# Fitting a nanobody to a Chloroflexota NTP pyrophosphohydrolase

A surface that mixes greasy and charged side chains sets a binder competing tasks: to cover the nonpolar groups, and to replace the water it strips from the polar ones. The site studied here, on an NTP pyrophosphohydrolase from Chloroflexota, posed this problem with isoleucines and tyrosines on one part and arginine, glutamates and asparagines on another. All structures and outcomes below were computed by a structure prediction model, and none was tested experimentally.

Target sequence (possibly one domain of the protein): MDINQNKKIIASGGVIYRKNNGGEIIICHRTKTNLYALPKGKSENGENLENTALREVLEETGLQCKIIKSIGTIEYLVPQEGKYLPKEVTFFLMEIIGGNLENHDHEFDTVQWIEIQYAKSILTFESESDIVSRIIESESIT

Starting nanobody: QVQLVESGGGLVQAGGSLRLSCAASGSIFSNNGVGWYRQAPGKQRELVAAILNPDKIIYADSVKGRFTLSRDNAKNTVYLQMNSLKPEDTAVYYCNVKSFDNYWGQGTQVTVSS

Predicted complex (target, then binder):
């Protein structure tokens, strides 16, 4: 595996949570690759991780959110130009304060609520499922 | 405003079948996930089955293999086919649209006698 260790992609996103139906989160779907994912995207110059997460969530889901807390960071490799780059994604727990799902951009074909307990069977990447599992454990302690 | 109307509930003997319907006053199903939930006396409301767009279907473990969820977009209706019914399936069954406003129907009673 050919890895470009001089570059790393920095990204952030959100687990958008509501208490409906015992807990629901937003999951995004891209039909072309059959990808079920949490909303996230790359940092832009001058952006901290929180502002990246809020901006990407608004763009990709149409939802205005506030950050409740950091959940964690995952790292994986993405292919680029015959090599692989490390990508690091930090996820924040988010609560909706406004917006409308109909306003999501074209990054994903569908943006939908799902009961949080089924996220593991739906999300394409185990690392994103693990992020969601941390929220399930946290909410059950309270 | 969206109205959801459930139908098809009733009394049935164990081992029997029922088909529940949820009809909407609009095209809300084409853009949103739809779920069937149930609530038995003294219990929390629980998911029975859900369909996500474009066509991912989720079933609760307790009904998997016995219940089948389907959708007819032309009629703006989702169906829950319930086979091999058991007394523990006795509950009020609710249709839910997972839109921003989270619409619910009024429910339909299913009673399974032993």
């Amino acid at each position: 595996m050919d890895i470009n260790q001089n570059k790393k992609i920095i990204a952030s996103g959100g687990v958008i949570y509501r208490k409906n139906n015992g807990g629901e989160i937003i999951i995004c779907h891209r039909t072309k690759t059959n990808l079920y994912a949490l909303p996230k995207g790359k940092s832009e110059n001058g952006e901290n991780l929180e502002n990246t997460a809020l901006r990407e969530v608004l763009e990709e889901t149409g939802l205005q959110c506030k950050i409740i807390k950091s959940i964690g960071t995952i790292e994986y490799l993405v292919p680029q130009e015959g090599k692989y780059l490390p990508k690091e994604v930090t996820f924040f727990l988010m609560e909706i304060i406004g917006g409308n799902l109909e306003n999501h951009d074209h990054e994903f074909d569908t943006v939908q609520w799902i009961e949080i307990q089924y996220a593991k069977s739906i999300l394409t990447f185990e690392s994103e499922s693990d992020i969601v599992s941390r929220i399930i454990e946290s909410e059950s302690i309270t | 405003q969206v109205q959801l109307v459930e139908s098809g509930g009733g009394l049935v003997q164990a081992g029997g079948s029922l088909r529940l319907s949820c009809a909407a006053s609009g095209s809300i199903f084409s853009n949103n996930g739809v779920g069937w939930y149930r609530q038995a006396p003294g219990k929390q409301r629980e998911l029975v089955a859900a369909i996500l767009n474009p066509d991912k279907i989720i079933y609760a473990d307790s009904v998997k293999g016995r219940f089948t969820l389907s959708r007819d977009n032309a009629k703006n209706t989702v169906y829950l086919q319930m086979n091999s019914l058991k007394p523990e399936d006795t509950a009020v069954y609710y249709c839910n649209v997972k839109s921003f406003d989270n619409y619910w129907g009024q429910g339909t009673q299913v009673t399974v006698s032993s």

Residues are numbered sequentially along each chain, without an antibody numbering scheme. The nanobody's CDR2 loop lay against target H29, Q112, I114, Y118 and I122, while CDR3 met target R18, N20, N21, E24 and W113. Each variant was made from the working design, the best so far, and compared with it. All substitutions were in the binder.

## L52E and I58F

In the starting design, L52 rested against target Q112 and I114, and I58 against target I114, Y118 and I122. The variant carrying L52E and I58F ranked far lower and was dropped.

The model could not place it reliably. A carboxylate beside isoleucine may have lost water without gaining a partner, or the phenyl ring may have been too bulky; the pair did not separate these explanations.

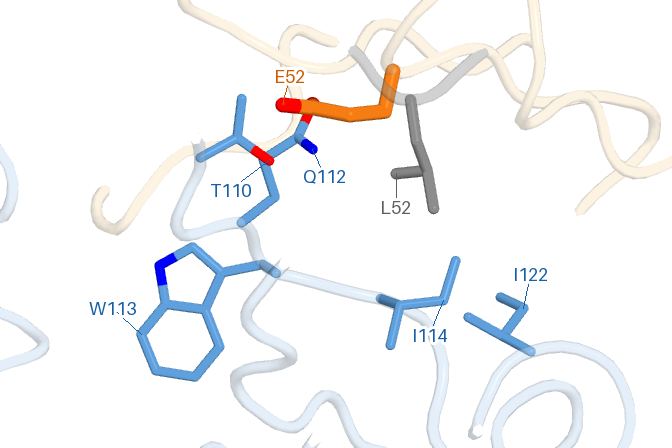
L52E on the earlier design's pose, near target Q112, I114 and I122, with the old side chain gray, the new one orange and target residues blue. In every panel, a dashed line is a polar contact in that particular model; the text counts only contacts that most of the models share.

## S99R

Binder S99, in CDR3, formed a backbone hydrogen bond with target R18. With arginine in its place, the nanobody was less likely to bind, by the model, so serine stayed.

No dependable pose emerged. A long, positive side chain was perhaps hard to accommodate where the backbone ran so close to a target arginine.

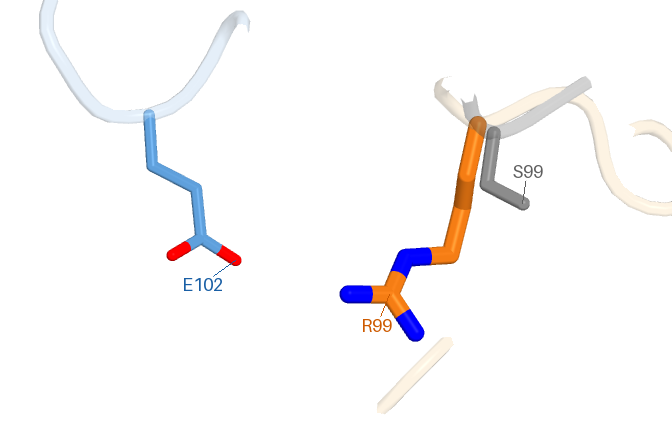
S99R, shown with target E102.

## K56Q and I58L

Binder K56 only grazed target Y36, S121 and I122, whereas I58 sat against target I114, Y118 and I122. Together, K56Q and I58L ranked worse than the starting design and were set aside.

The binding geometry was uncertain. Leucine is as greasy as isoleucine but branches differently, so a change of shape could have been responsible, as could the loss of the lysine's charge.

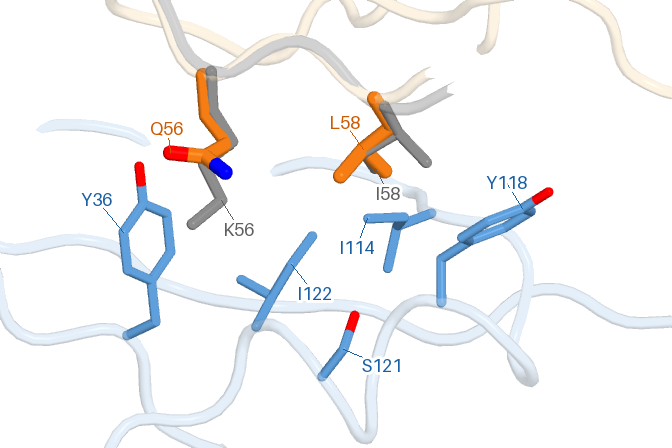
I58L and K56Q beside target Y36, I114, Y118, S121 and I122.

## N32E and Y59K

Binder N32, in CDR1, brushed target Q112, and Y59 brushed target Y118. Introducing N32E and Y59K left the ranking about the same, and neither was adopted.

E32 made no lasting contact, and K59 stayed at the fringe of target Y118. Elsewhere, small gains were matched by losses: the backbone of binder N53, for example, exchanged target Q112 for Y36 as its hydrogen-bond partner. Both positions were probably too peripheral for these changes to matter.

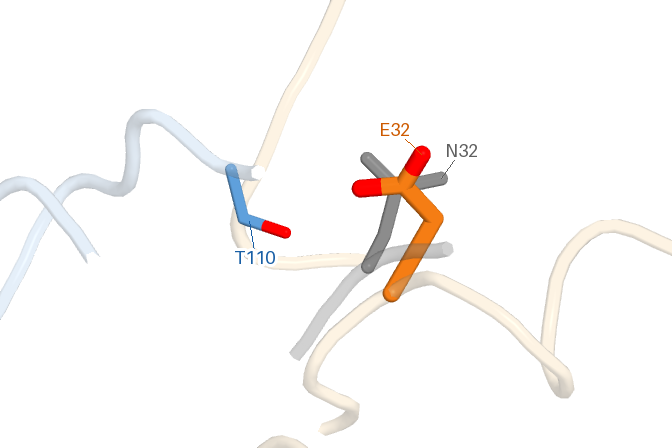
N32E near target T110, with the earlier binder laid onto the new pose.

## S99G and N102E

Binder S99 bonded to target R18 through its backbone, and binder N102 leaned on target N20. The combination of S99G and N102E was predicted to bind far more tightly and became the working design.

Binder G99 lay only lightly against target R18, L101 and W113, but binder E102 formed hydrogen bonds to target N20 and N21, despite the nearby negative charge of target E24. Binder Y37 and N96 lost their bonds to target N21. Glutamate may have been a better partner for that asparagine loop, and glycine may have let CDR3 settle more easily, but their shares of the gain were unknown.

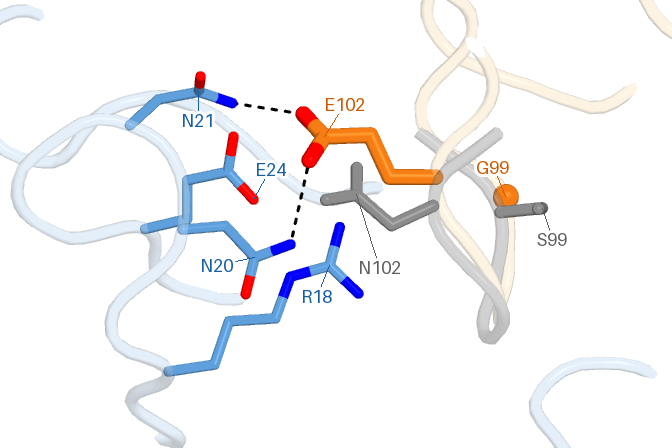
N102E and S99G with target R18, N20, N21 and E24.

## N32R and G99V

Binder N32 was at the margin of target Q112, and binder G99 skimmed target R18, L101 and W113. N32R with G99V made binding far less likely, by the model, and the working design stood.

The variant had no reliable placement. Valine's branched side chain could have crowded or stiffened the loop, in keeping with the earlier arginine at position 99, although N32R may also have contributed.

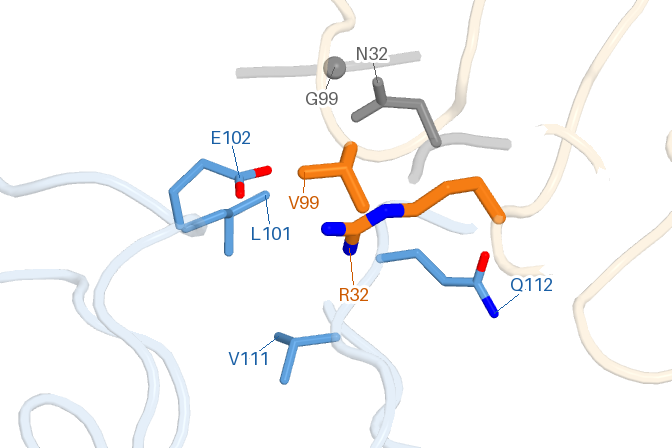
G99V and N32R among target L101, E102, V111 and Q112.

## P54T

The ring of binder P54 lay against target H29. Changing it to threonine was predicted to destabilize the complex greatly, and proline was retained.

T54 still touched target H29 and added a hydrogen bond to target Y36, while the backbone of binder G99 bonded to target W113. These contacts did not explain the loss. Proline restricts backbone rotation, so it may have held CDR2 in a useful shape.

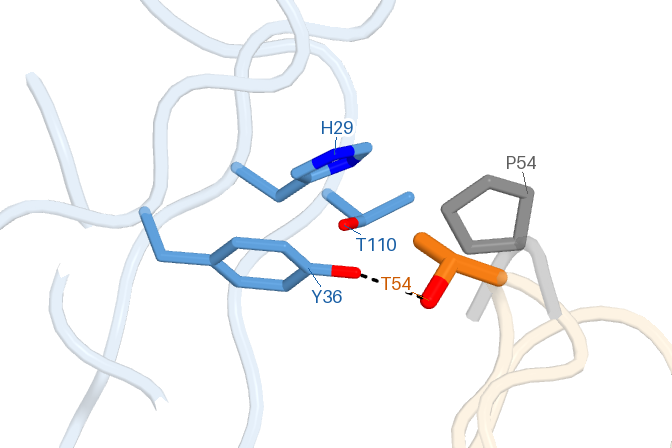
P54T next to target H29, Y36 and T110.

## E102D

Binder E102 hydrogen-bonded to target N20 and N21, close to target E24. The E102D variant, shorter by one methylene group, ranked lower and was discarded.

D102 kept the bond to target N20, remained near target E24 and gained a salt bridge with target R18, but no longer bonded to target N21. Since the charge was unchanged, glutamate's reach across the asparagine loop seemed to be worth more than the new ion pair.

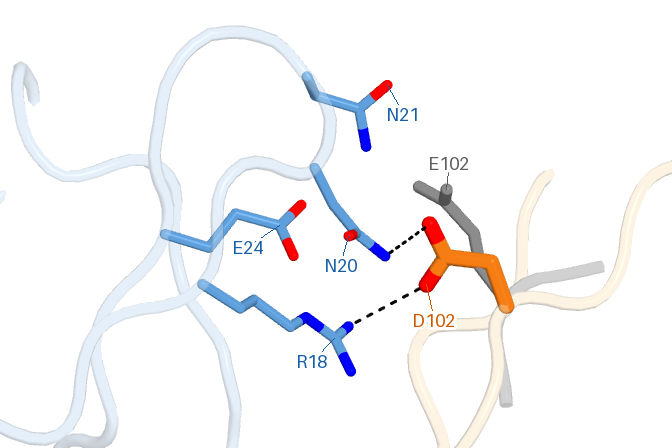
E102D with target R18, N20, N21 and E24.

## F100N

Binder F100 lay against target L63, G99 and N100, and its backbone bonded to target R18. Asparagine at this position was predicted to stabilize the complex, and F100N joined the working design.

The new side chain nestled against the target's own N100 and L101, hydrogen-bonding to the former and to the backbone of the latter. Binder G99 also gained backbone bonds to target R18 and W113. A small amide probably suited this loop because it could satisfy polar groups that a phenyl ring could only cover.

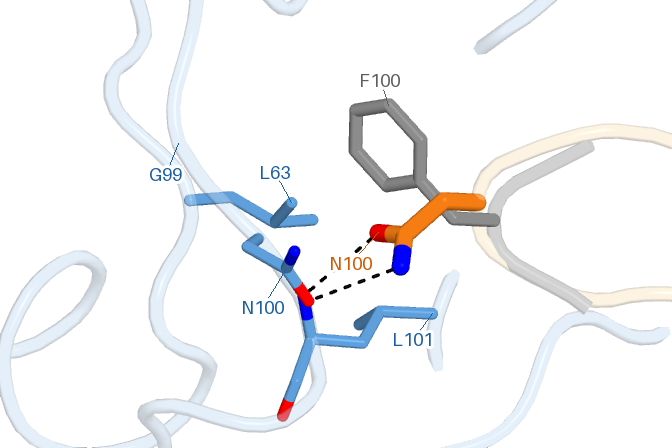
F100N beside target L63, G99, N100 and L101.

## L52V and K56R

By this stage, binder L52 touched target Q112, I114 and I122, and K56 lay along target Y36 and I122. The variant with L52V and K56R ranked higher, and both substitutions were carried forward.

V52 contacted target Y36, I114 and I122. R56 preserved the lysine's contacts and added hydrogen bonds to the backbone of target S121 and I122, whose carbonyls would be natural partners for a guanidinium group. The backbone of binder I51 now bonded to target Q112, and that of N53 to target Y36. The smaller valine may have let CDR2 sit closer while arginine anchored it, though neither was tried alone.

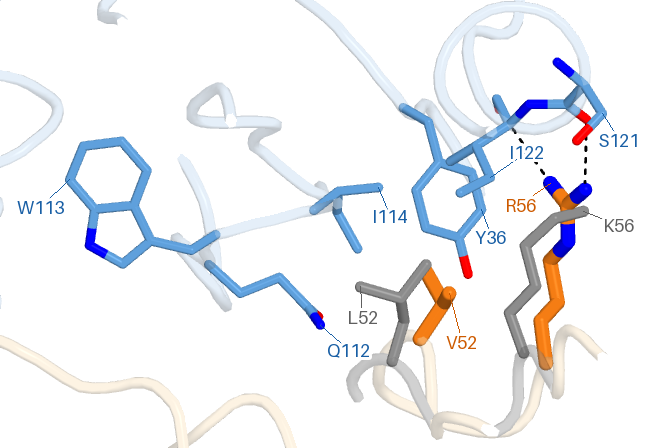
L52V and K56R against target Y36, Q112, I114, S121 and I122.

## K98Y and G99Q

Binder K98 lay against target W113 and formed a salt bridge with target E24, while the backbone of binder G99 bonded to target W113. K98Y with G99Q was predicted to bind far more weakly and was not kept.

The model settled on no trustworthy pose. Tyrosine could not replace the lysine's charge, and glutamine again added bulk at position 99; either might have upset CDR3.

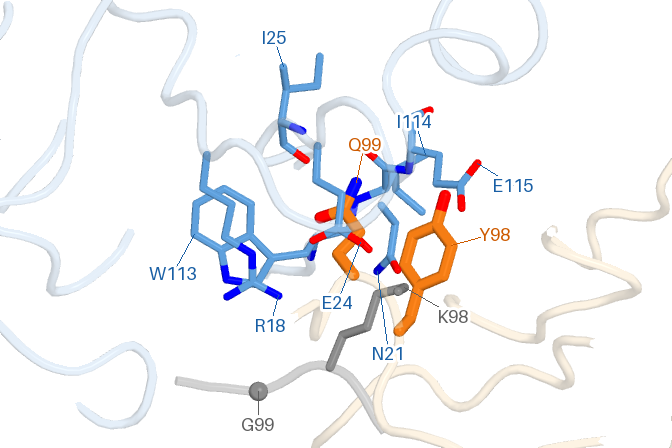
K98Y and G99Q on the earlier design's pose, near target R18, E24, W113 and E115.

## N53T and R56W

Binder N53 touched target T110 and made backbone bonds to target Y36 and Q112. R56 lay on target Y36 and I122 and bonded to the backbone of target S121 and I122. Substituting N53T and R56W gave a far worse ranking, so both were abandoned.

T53 retained only the contact with target T110. W56 met target I27, Y36 and I114 but lacked the arginine's hydrogen bonds. Binder I51 also lost its bond to target Q112, and V52 drew away from target Y36 and I122. Apparently the new nonpolar contacts could not repay this loosening of CDR2, whichever substitution caused it.

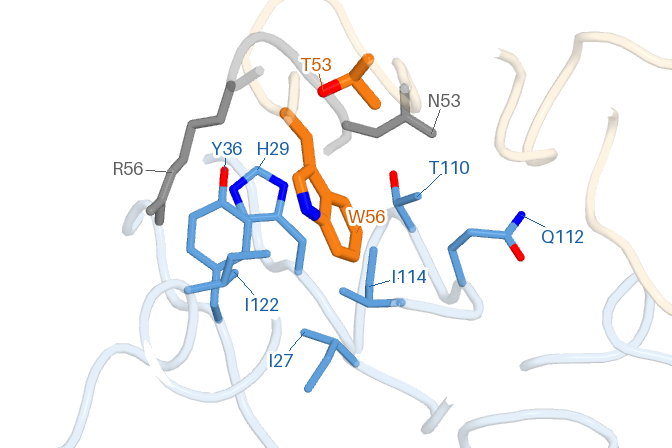
R56W and N53T with target I27, Y36, T110, Q112, I114 and I122.

## V52E

Binder V52 sat among target Y36, I114 and I122. With V52E alone, the nanobody was far less likely to bind, by the model, and valine remained.

Its position on the target was unresolved. Leucine and valine had both fitted here, whereas both glutamate variants ranked far lower, which suggested a high cost for burying a carboxylate in this nonpolar patch.

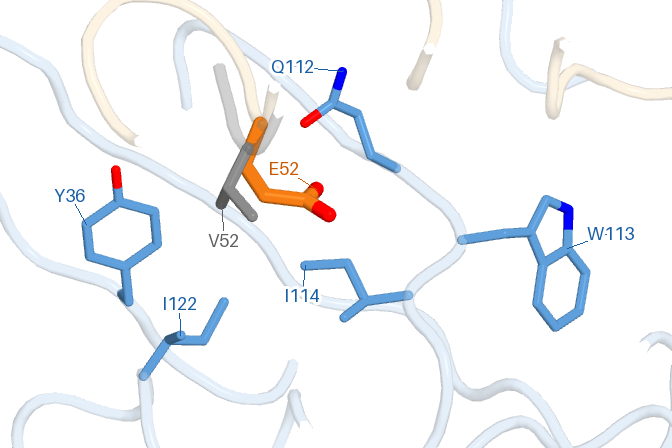
V52E surrounded by target Y36, Q112, I114 and I122.

## P54L and G99P

Binder P54 rested on target H29, and binder G99 bonded through its backbone to target W113. The pairing of P54L and G99P ranked far below the working design, which went unchanged.

No credible pose was found. Leucine may have relaxed CDR2, as was suspected for threonine, while proline would have constrained CDR3 and removed a backbone NH at position 99.

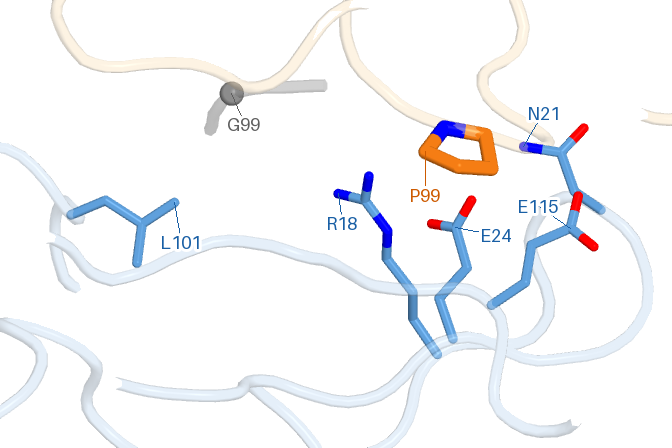
G99P on the earlier design's pose, near target R18, E24 and L101.

## P54Q and K98T

Binder P54 contacted target H29, and K98 touched target W113 while pairing with target E24. Together, P54Q and K98T were predicted to destabilize the complex severely and were left out.

The model gave no firm binding geometry. Losing proline had been costly by itself in P54T, so this result could not show how much the missing salt bridge mattered.

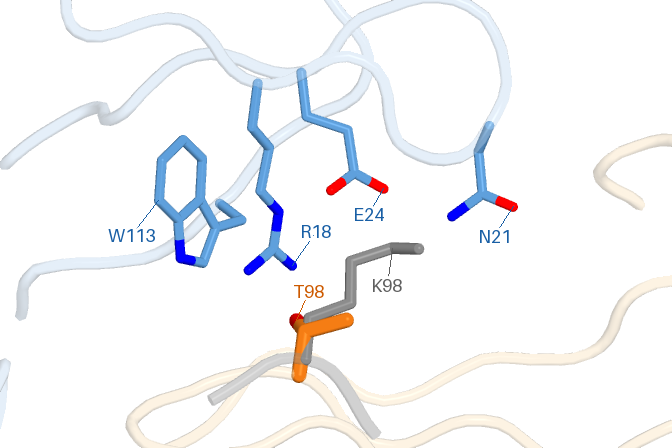
K98T on the earlier design's pose, with target R18, E24 and W113.

## R56E and K98F

Binder R56 lay on target Y36 and I122 and bonded to the backbone of target S121 and I122; K98 engaged target E24 and W113. The variant combining R56E and K98F was predicted to bind far more weakly, and the working design was kept.

Its pose was again uncertain. Glutamate could not donate hydrogen bonds to backbone carbonyls, and phenylalanine could not balance the charge of target E24, so either change was a plausible cause.

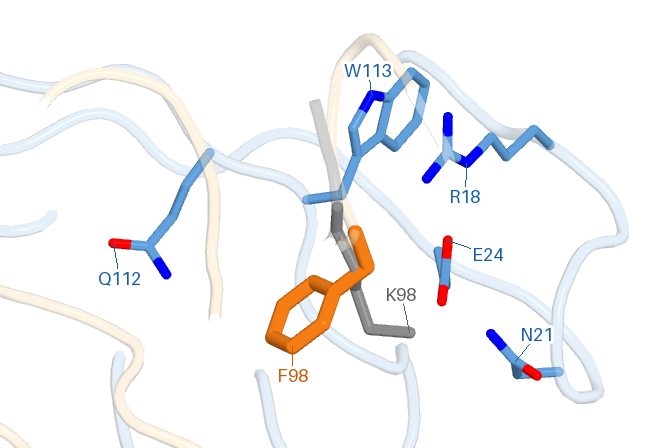
K98F on the earlier design's pose, with target E24, Q112 and W113.

## The resulting design

The best design carried L52V, K56R, S99G, F100N and N102E. It ranked far higher than the starting nanobody, and its interface was predicted with confidence.

Final nanobody: QVQLVESGGGLVQAGGSLRLSCAASGSIFSNNGVGWYRQAPGKQRELVAAIVNPDRIIYADSVKGRFTLSRDNAKNTVYLQMNSLKPEDTAVYYCNVKGNDEYWGQGTQVTVSS

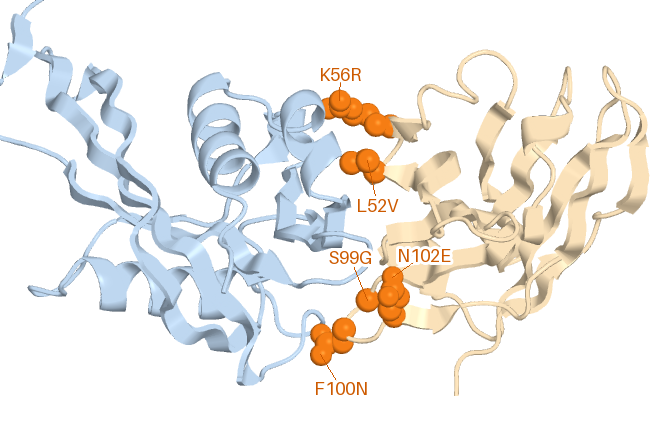
The whole final complex, with the target pale blue, the binder pale orange and side chains that differ from the start as orange spheres.

## What the predictions favored

In CDR2, the predictions favored a compact nonpolar residue at binder position 52, against target Y36, I114 and I122, together with arginine at 56 to reach the backbone of target S121 and I122. They favored proline at 54, beside target H29. Isoleucine at 58 covered target Y118 and I122, and the backbone of binder I51 and N53 tied the loop to target Q112 and Y36.

In CDR3, they favored polar partners of suitable length: asparagine at binder position 100 for target N100 and L101, and glutamate at 102 for target N20 and N21, with glycine at 99 beside target W113. Lysine at 98 paired with target E24, although it, like I58, was only ever replaced alongside another residue. Framework residues Y37, L47 and W104 completed the interface around target N21, E115 and Y118.

The changes to avoid, by the model, were a negative charge at binder position 52, loss of proline at 54, a side chain larger than serine at 99 and a shorter acid at 102. Variants that removed the positive charge at 56 or 98 also ranked lower, though always with a second substitution present.